# Fitting a helical minibinder to a lyase surface

The target is a lyase family enzyme, possibly just one domain of it: MNMTAMQRIQESEPSSRIESDSMGQIAVPANHYWGAQTERSLHHFAIGEDRMPAELIRAFAILKKAAALVNHDLGKLPQDKMELIVRAADEVISGRHTDEFPLRIWQTGSGTQTNMNVNEVISNRTIELASGE

The starting design is a minibinder of 81 residues: MSKKSVRDKIDALKDAESDDEVLDIFRALSGVDSPAVNSFIRANAKIIVEAFRESDEDEQLILLKAVIRILKELEDEDEDQ

Predicted structure:
Amino acid sequence: MNMTAMQRIQESEPSSRIESDSMGQIAVPANHYWGAQTERSLHHFAIGEDRMPAELIRAFAILKKAAALVNHDLGKLPQDKMELIVRAADEVISGRHTDEFPLRIWQTGSGTQTNMNVNEVISNRTIELASGE
Amino acid sequence: MSKKSVRDKIDALKDAESDDEVLDIFRALSGVDSPAVNSFIRANAKIIVEAFRESDEDEQLILLKAVIRILKELEDEDEDQ
């Protein structure tokens, strides 16, 4: 049984949440960390078979970790939030959350869109960690 | 470009003190030069430098590939305007 079939079996559990970006609101599956930008990308592009390589996902997570460290050093990010972002990024770097990166390598601009996908996953995981989850 | 030349550029990147130095290094590594690329590098220079400083040697090569891929995609977007 694949993950999609398992989700259908548990349809009463997963729902959607509303995410927003500069283009407005969009419903995103509640059981995923990605946000509005990644959801719009999924709606606008044909889904190929080859997802972005794990090494590229890891590299973008390293960039997000670096952003948290720099923003803290600049006084733009409190230490407790920086530490949660670093924890979330380290989970991705270590190979966790692999189901959260659905974008395909054949999409125009797919590297840039995957960077936004990684940012959304880390941000929403950080919010979850802040709630004690 | 040789492994030594790439390593020299990564070492220079970790020691960069200005956005212009980061931009010059990525121009040399990628050959890409466009307004969108320049804006991206200037906006993210400190973040890019920190990412390389926090990374081991193997991670640095993967990180370089990731950044260069973004730059080339940004250049392609400028041509489509």

The site is a largely hydrophobic helical face of the target, including L56, F60, L63, A66, A67 and V70, with the charged E55, R58 and D73 at its edges. Beside it lies a stretch of small target residues, G109 to T112, where a loop turns into a helix. The binder covers this surface with its helices 3 and 4.

All structures and outcomes here are computed predictions, not measurements. Each variant makes one substitution in the template, meaning the best binder design so far.

## Hydrophobic contacts along the two helices

The first variant, I70→T, changes a helix 4 isoleucine that rests against the target's F60. The predicted effect on binding is unfavorable. The variant cannot be placed on the target with confidence, so its contacts are unknown. Threonine is smaller and more polar than isoleucine, and probably makes a poorer partner for an aromatic ring.

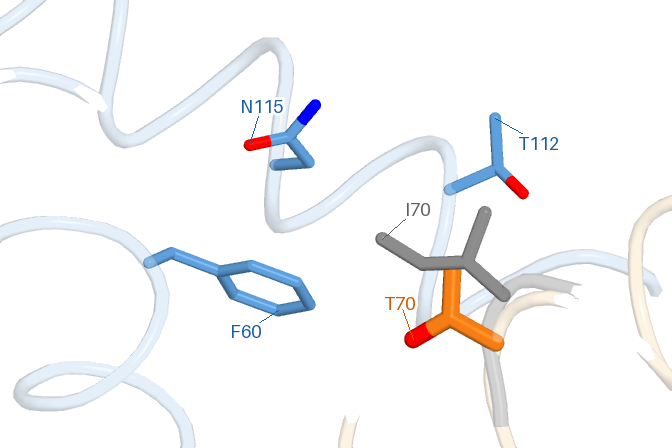
I70→T is overlaid on the template's pose near target F60, T112 and N115, with the old side chain in gray, the new one in orange and target residues in blue. These views use one predicted model apiece and draw its polar contacts as dashes; a bond that most other predictions lack is treated as absent in the text.

I70→A trims the same F60 contact to a methyl group. This makes predicted binding weaker, and again no reliable pose emerges. Since alanine adds no polar group, the simplest explanation for both results is the loss of hydrophobic bulk.

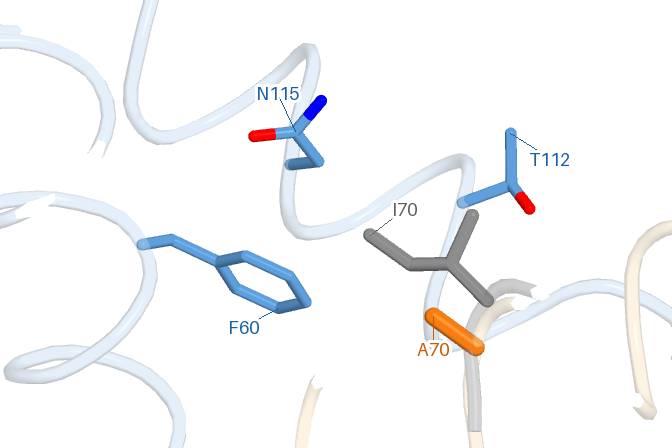
I70→A is overlaid on the template's pose beside target F60, T112 and N115.

On helix 3, E50→W replaces a glutamate that lies across the target's A66 and V70. Modelling suggests poorer binding to the target. There is no dependable structure to inspect, but a rigid indole may be hard to fit where a slender, flexible chain sits.

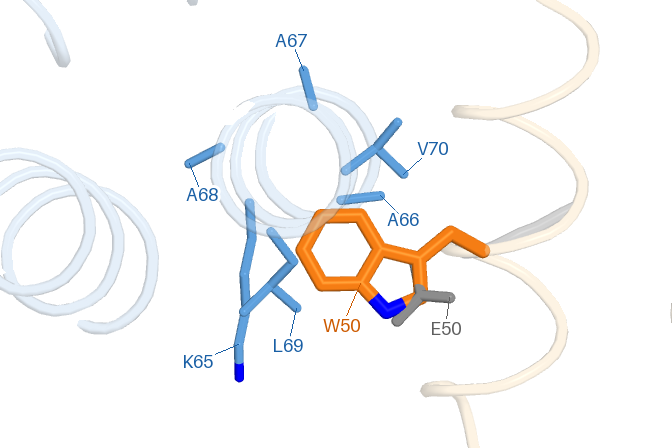
E50→W is shown on the template's pose along target residues K65 to V70.

## Helix 4, from the hydrophobic face to the glycine-rich turn

A66→K puts a lysine in place of the binder's A66, which only grazes the target's L56, A59 and F60. The swap is expected to leave a weaker binder. Its placement is uncertain, though pushing a long, charged side chain among those nonpolar residues is likely to be costly.

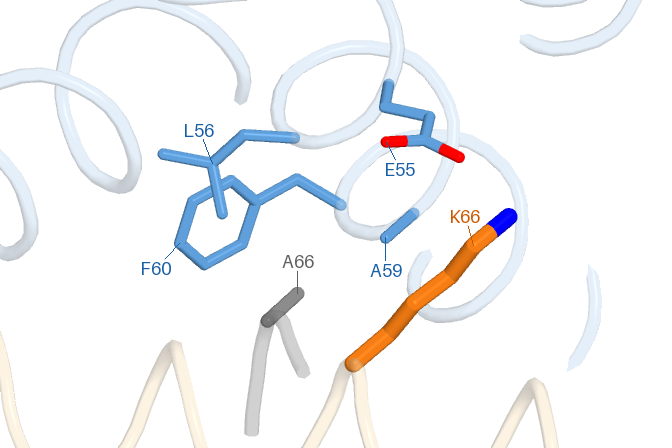
The binder's A66→K is shown with target E55, L56, A59 and F60.

E73→R reverses a charge. The binder's E73 touches target G109 and G111, and forms hydrogen bonds with the backbone of G111 and T112 and with the T112 side chain. Adding arginine here should weaken binding, according to the prediction, and it yields no convincing pose. Backbone NH groups at the start of a helix often welcome a carboxylate, and an arginine side chain cannot accept their hydrogen bonds.

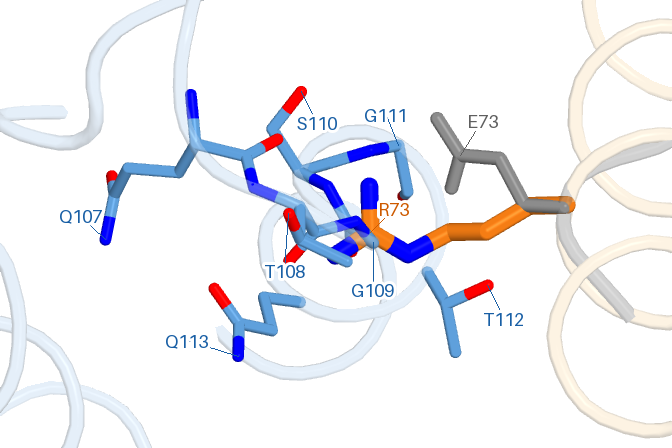
E73→R is laid onto the template's pose next to target residues Q107 to Q113.

A66→I tries a hydrophobic replacement for the binder alanine that skims target L56, A59 and F60. The computed effect on binding is unfavorable, with no well-defined complex. Both a charged and a nonpolar replacement lose ground, which points to size: the binder may need a small residue here to draw close.

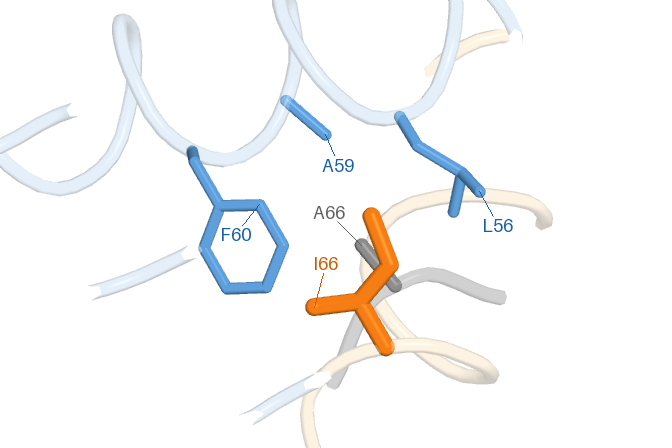
The binder's A66→I is shown with target L56, A59 and F60.

E73→L exchanges the glutamate that bonds to target G111 and T112 for a nonpolar residue of similar size. It makes modelled binding weaker and leaves the pose unresolved. Leucine, like arginine, has no side-chain acceptor, so the missing hydrogen bonds could account for both outcomes. The starting design is still the template.

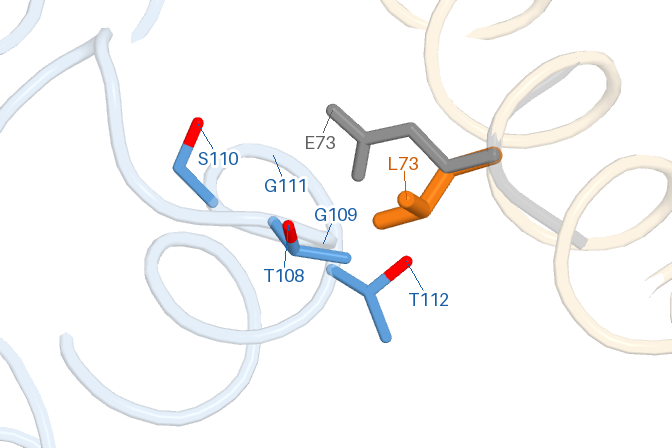
E73→L is laid onto the template's pose next to target residues T108 to T112.

## Helix 3 and the edge of the site

E50→R reverses the charge of the binder residue lying over target A66 and V70. The calculation suggests far better binding, and this variant becomes the template.

R50 keeps both contacts, reaches the target's L69 and forms a salt bridge with its D73. Elsewhere, binder I47 picks up target V70, binder R69 meets target G111 and binder I70 meets target N115, while binder E54 eases away from target L69. Arginine probably suits this spot because its aliphatic stem can cover the hydrophobic surface while its tip pairs with an acid that glutamate would repel.

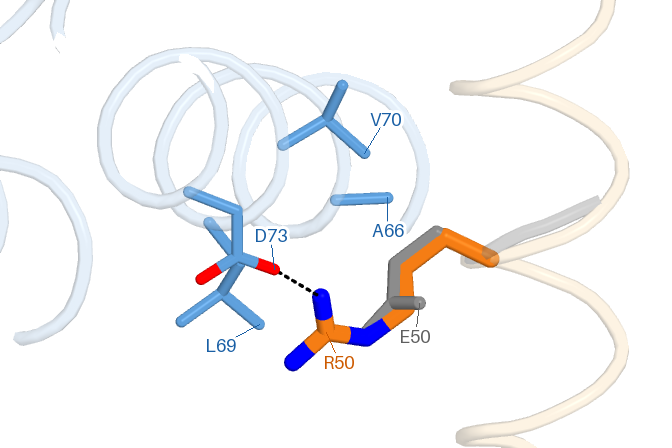
E50→R is shown with target A66, L69, V70 and D73.

One turn away, K46→R alters a lysine that just brushes the target's V70 and L74. The swap is predicted to leave about an equally good binder, so the template keeps K46. R46 does settle against target V70, and binder E54 returns to target L69, but these peripheral contacts seem to add little.

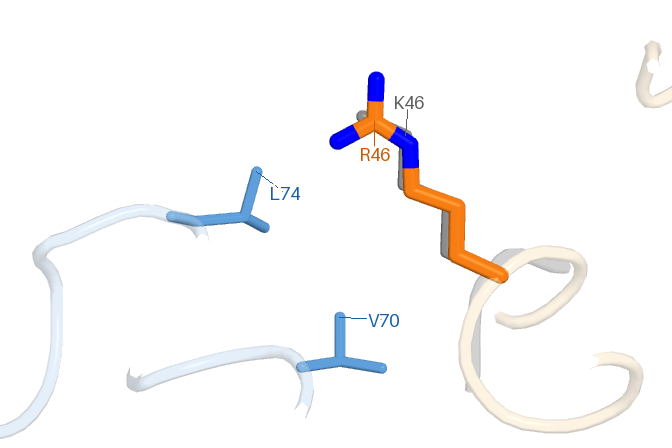
K46→R is shown with target V70 and L74.

## Helix 4 against the target's helical face

V67→F enlarges a binder valine that has only a glancing contact with the target's L63. Adding the ring is expected to make binding much weaker. F67 does press against that leucine, and a few other contacts appear, including binder R69 with target L56. However, the binder's I62, A66 and R69 lose their respective contacts with target A59, F60 and M52. The ring may act as a wedge that disturbs the seating of helix 4.

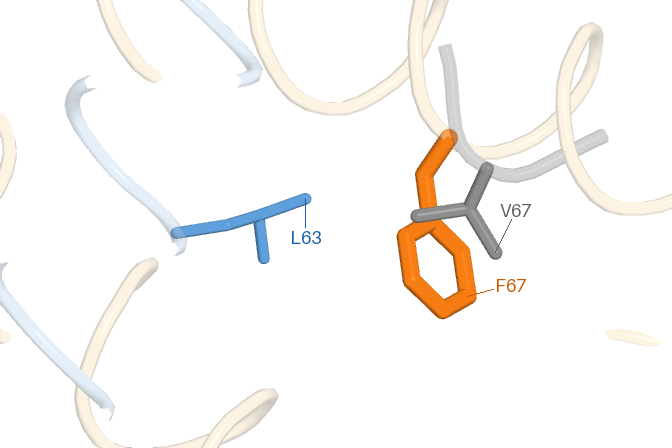
V67→F is shown with target L63.

I62→M changes a branched binder residue that sits against target E55 and A59. The predicted effect on binding is favorable, and M62 joins R50 in the template. Methionine keeps the E55 contact and trades A59 for the target's R58, while binder R69 gains contact with target L56. A longer, more flexible chain may lie more comfortably along the carbon stems of E55 and R58.

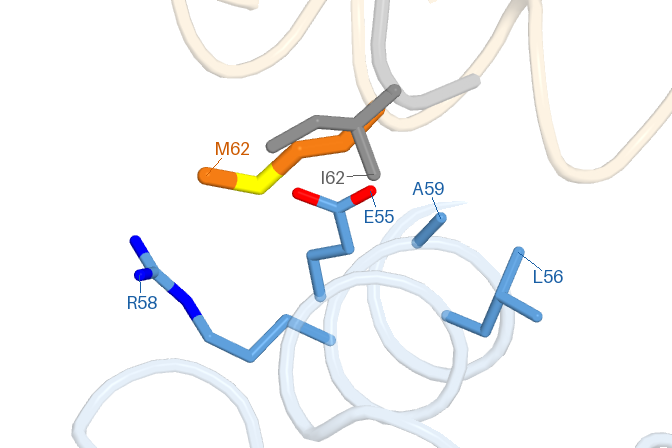
The binder's I62→M is shown with target E55, L56, R58 and A59.

V67→I adds a single carbon to the valine at the fringe of target L63. It makes computed binding essentially no different, and V67 stays. Isoleucine closes up to the leucine, but binder R69 lets go of target L56. The position apparently has room for a little extra bulk, though not a ring, and gains nothing clear from it.

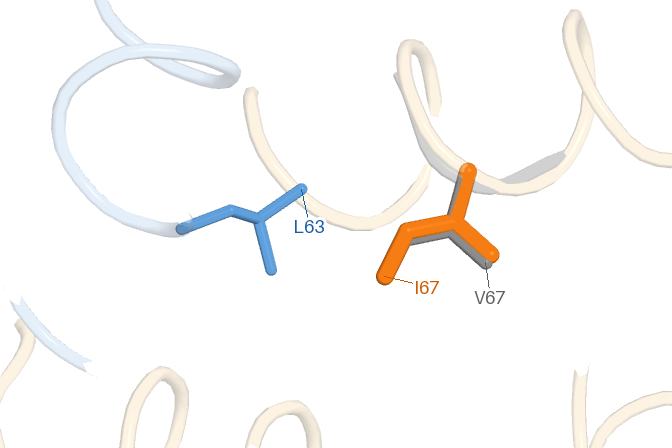
V67→I is shown with target L63.

## Along the face of helix 3

E54→D shortens a binder glutamate that now hardly reaches the target's L69. Modelling suggests better binding, and D54 is carried forward. The aspartate has the same marginal contact with L69, so the contacts do not explain the gain.

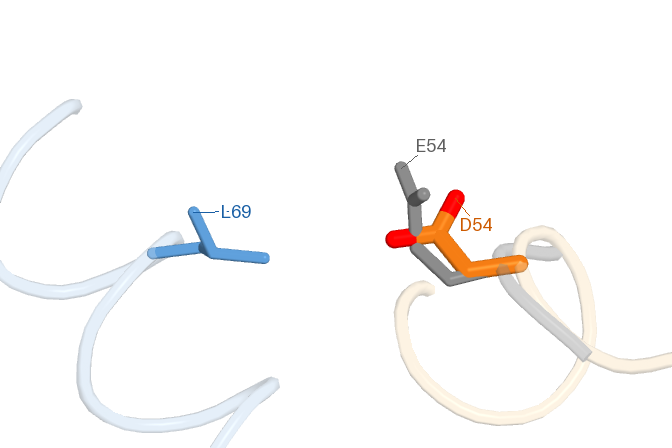
E54→D is shown with target L69.

I47→W replaces the isoleucine nestled against target A66, A67 and V70. Swapping in tryptophan is predicted to leave a far weaker binder. W47 touches the same residues, yet over on helix 4, binder I70 loses target G111 and T112. A large ring on this shallow patch may tilt the binder enough to loosen distant contacts.

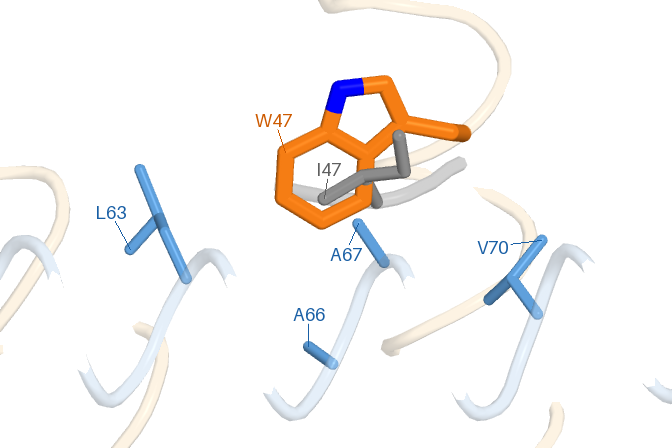
I47→W is shown with target L63, A66, A67 and V70.

I47→L keeps the volume of that isoleucine over target A66, A67 and V70, but moves its branch point. In the model, this should make binding much weaker. Leucine leans toward the target's L63 and gives up V70, while binder R69 loses target M52 and G111. Together with the tryptophan result, this suggests that position 47 depends on shape as well as hydrophobicity.

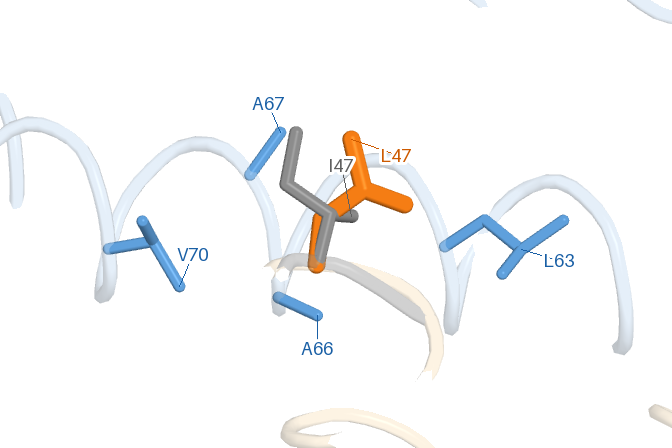
I47→L is shown with target L63, A66, A67 and V70.

## Polar contacts on either side of the site

E73→D shortens the acid that hydrogen-bonds to the target's G111 and T112. The predicted effect on binding is about neutral, so the template retains E73. D73 keeps the backbone hydrogen bonds but drops the one to the T112 side chain, and nearby packing shifts a little. Set beside the arginine and leucine variants, this implies that a carboxylate facing the backbone matters more than its exact reach.

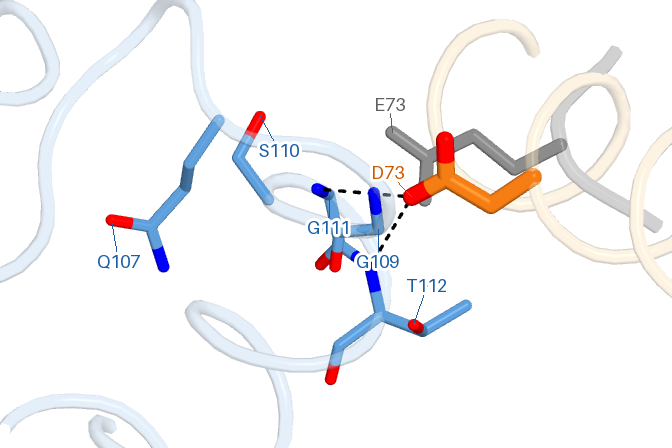
E73→D is shown with target Q107, G109, S110, G111 and T112.

R50→I removes the arginine that spans target A66, L69 and V70 and pairs with target D73. The calculation suggests far poorer binding. Isoleucine holds on to A66 and V70 but loses L69 and the salt bridge, and binder I70 parts from target G111 and T112. Hydrophobic contact alone appears insufficient here.

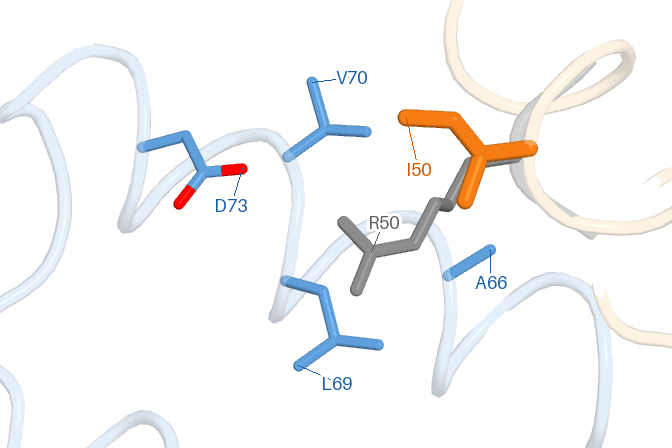
R50→I is shown with target A66, L69, V70 and D73.

R50→M puts a long, flexible, uncharged chain in place of the same partner of target D73. This makes predicted binding far weaker. Methionine retains only target V70, and the whole pose shifts: binder R69 loses its hydrogen bond to target S110, and both R69 and I70 lose target G111. Flexibility does not seem to make up for arginine's reach and charge, which may help hold the binder in register.

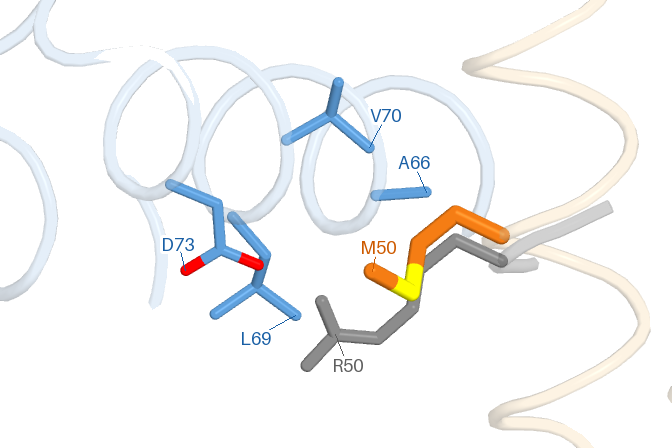
R50→M is shown with target A66, L69, V70 and D73.

## What this surface wants from a binder

The best design overall carries E50→R/E54→D/I62→M. It has a confidently modelled interface and is predicted to bind far better than the starting design.

Its sequence is: MSKKSVRDKIDALKDAESDDEVLDIFRALSGVDSPAVNSFIRANAKIIVRAFRDSDEDEQLMLLKAVIRILKELEDEDEDQ

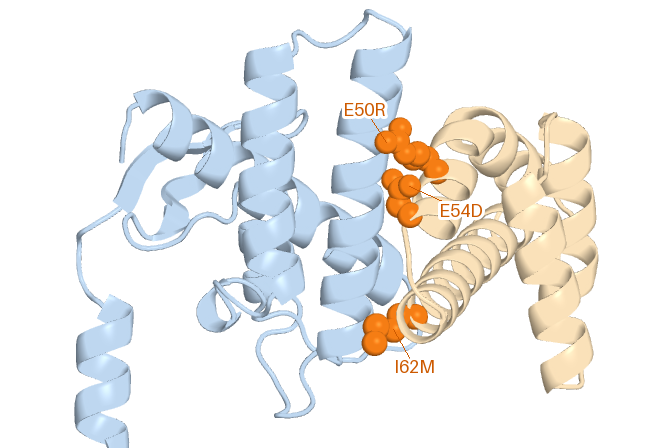
The final complex is shown with the target in pale blue, the binder in pale orange and the side chains that differ from the start as orange spheres.

The predictions favor a closely fitted hydrophobic center with a polar anchor on either side. One anchor is arginine at binder position 50, lying across target A66, L69 and V70 to reach D73. The other is glutamate or aspartate at binder position 73, accepting hydrogen bonds from the backbone of target G111 and T112.

Between them, the favored binder has isoleucine at 47, isoleucine at 70 against target F60, and a small alanine at 66. At the margins, methionine at 62 and aspartate at 54 each improve predicted binding, the latter for no visible reason. The final model also has binder L63 on the hydrophobic face, binder K65 in a salt bridge with target E55 and binder R69 hydrogen-bonded to target S110, though no variant tests these positions.

The predictions argue against removing the charge from either anchor, shrinking position 70, changing the branching at 47, enlarging 66 or placing an aromatic ring at 47, 50 or 67. On this surface, a closer contact at one residue is best judged by what it does to the rest of the interface.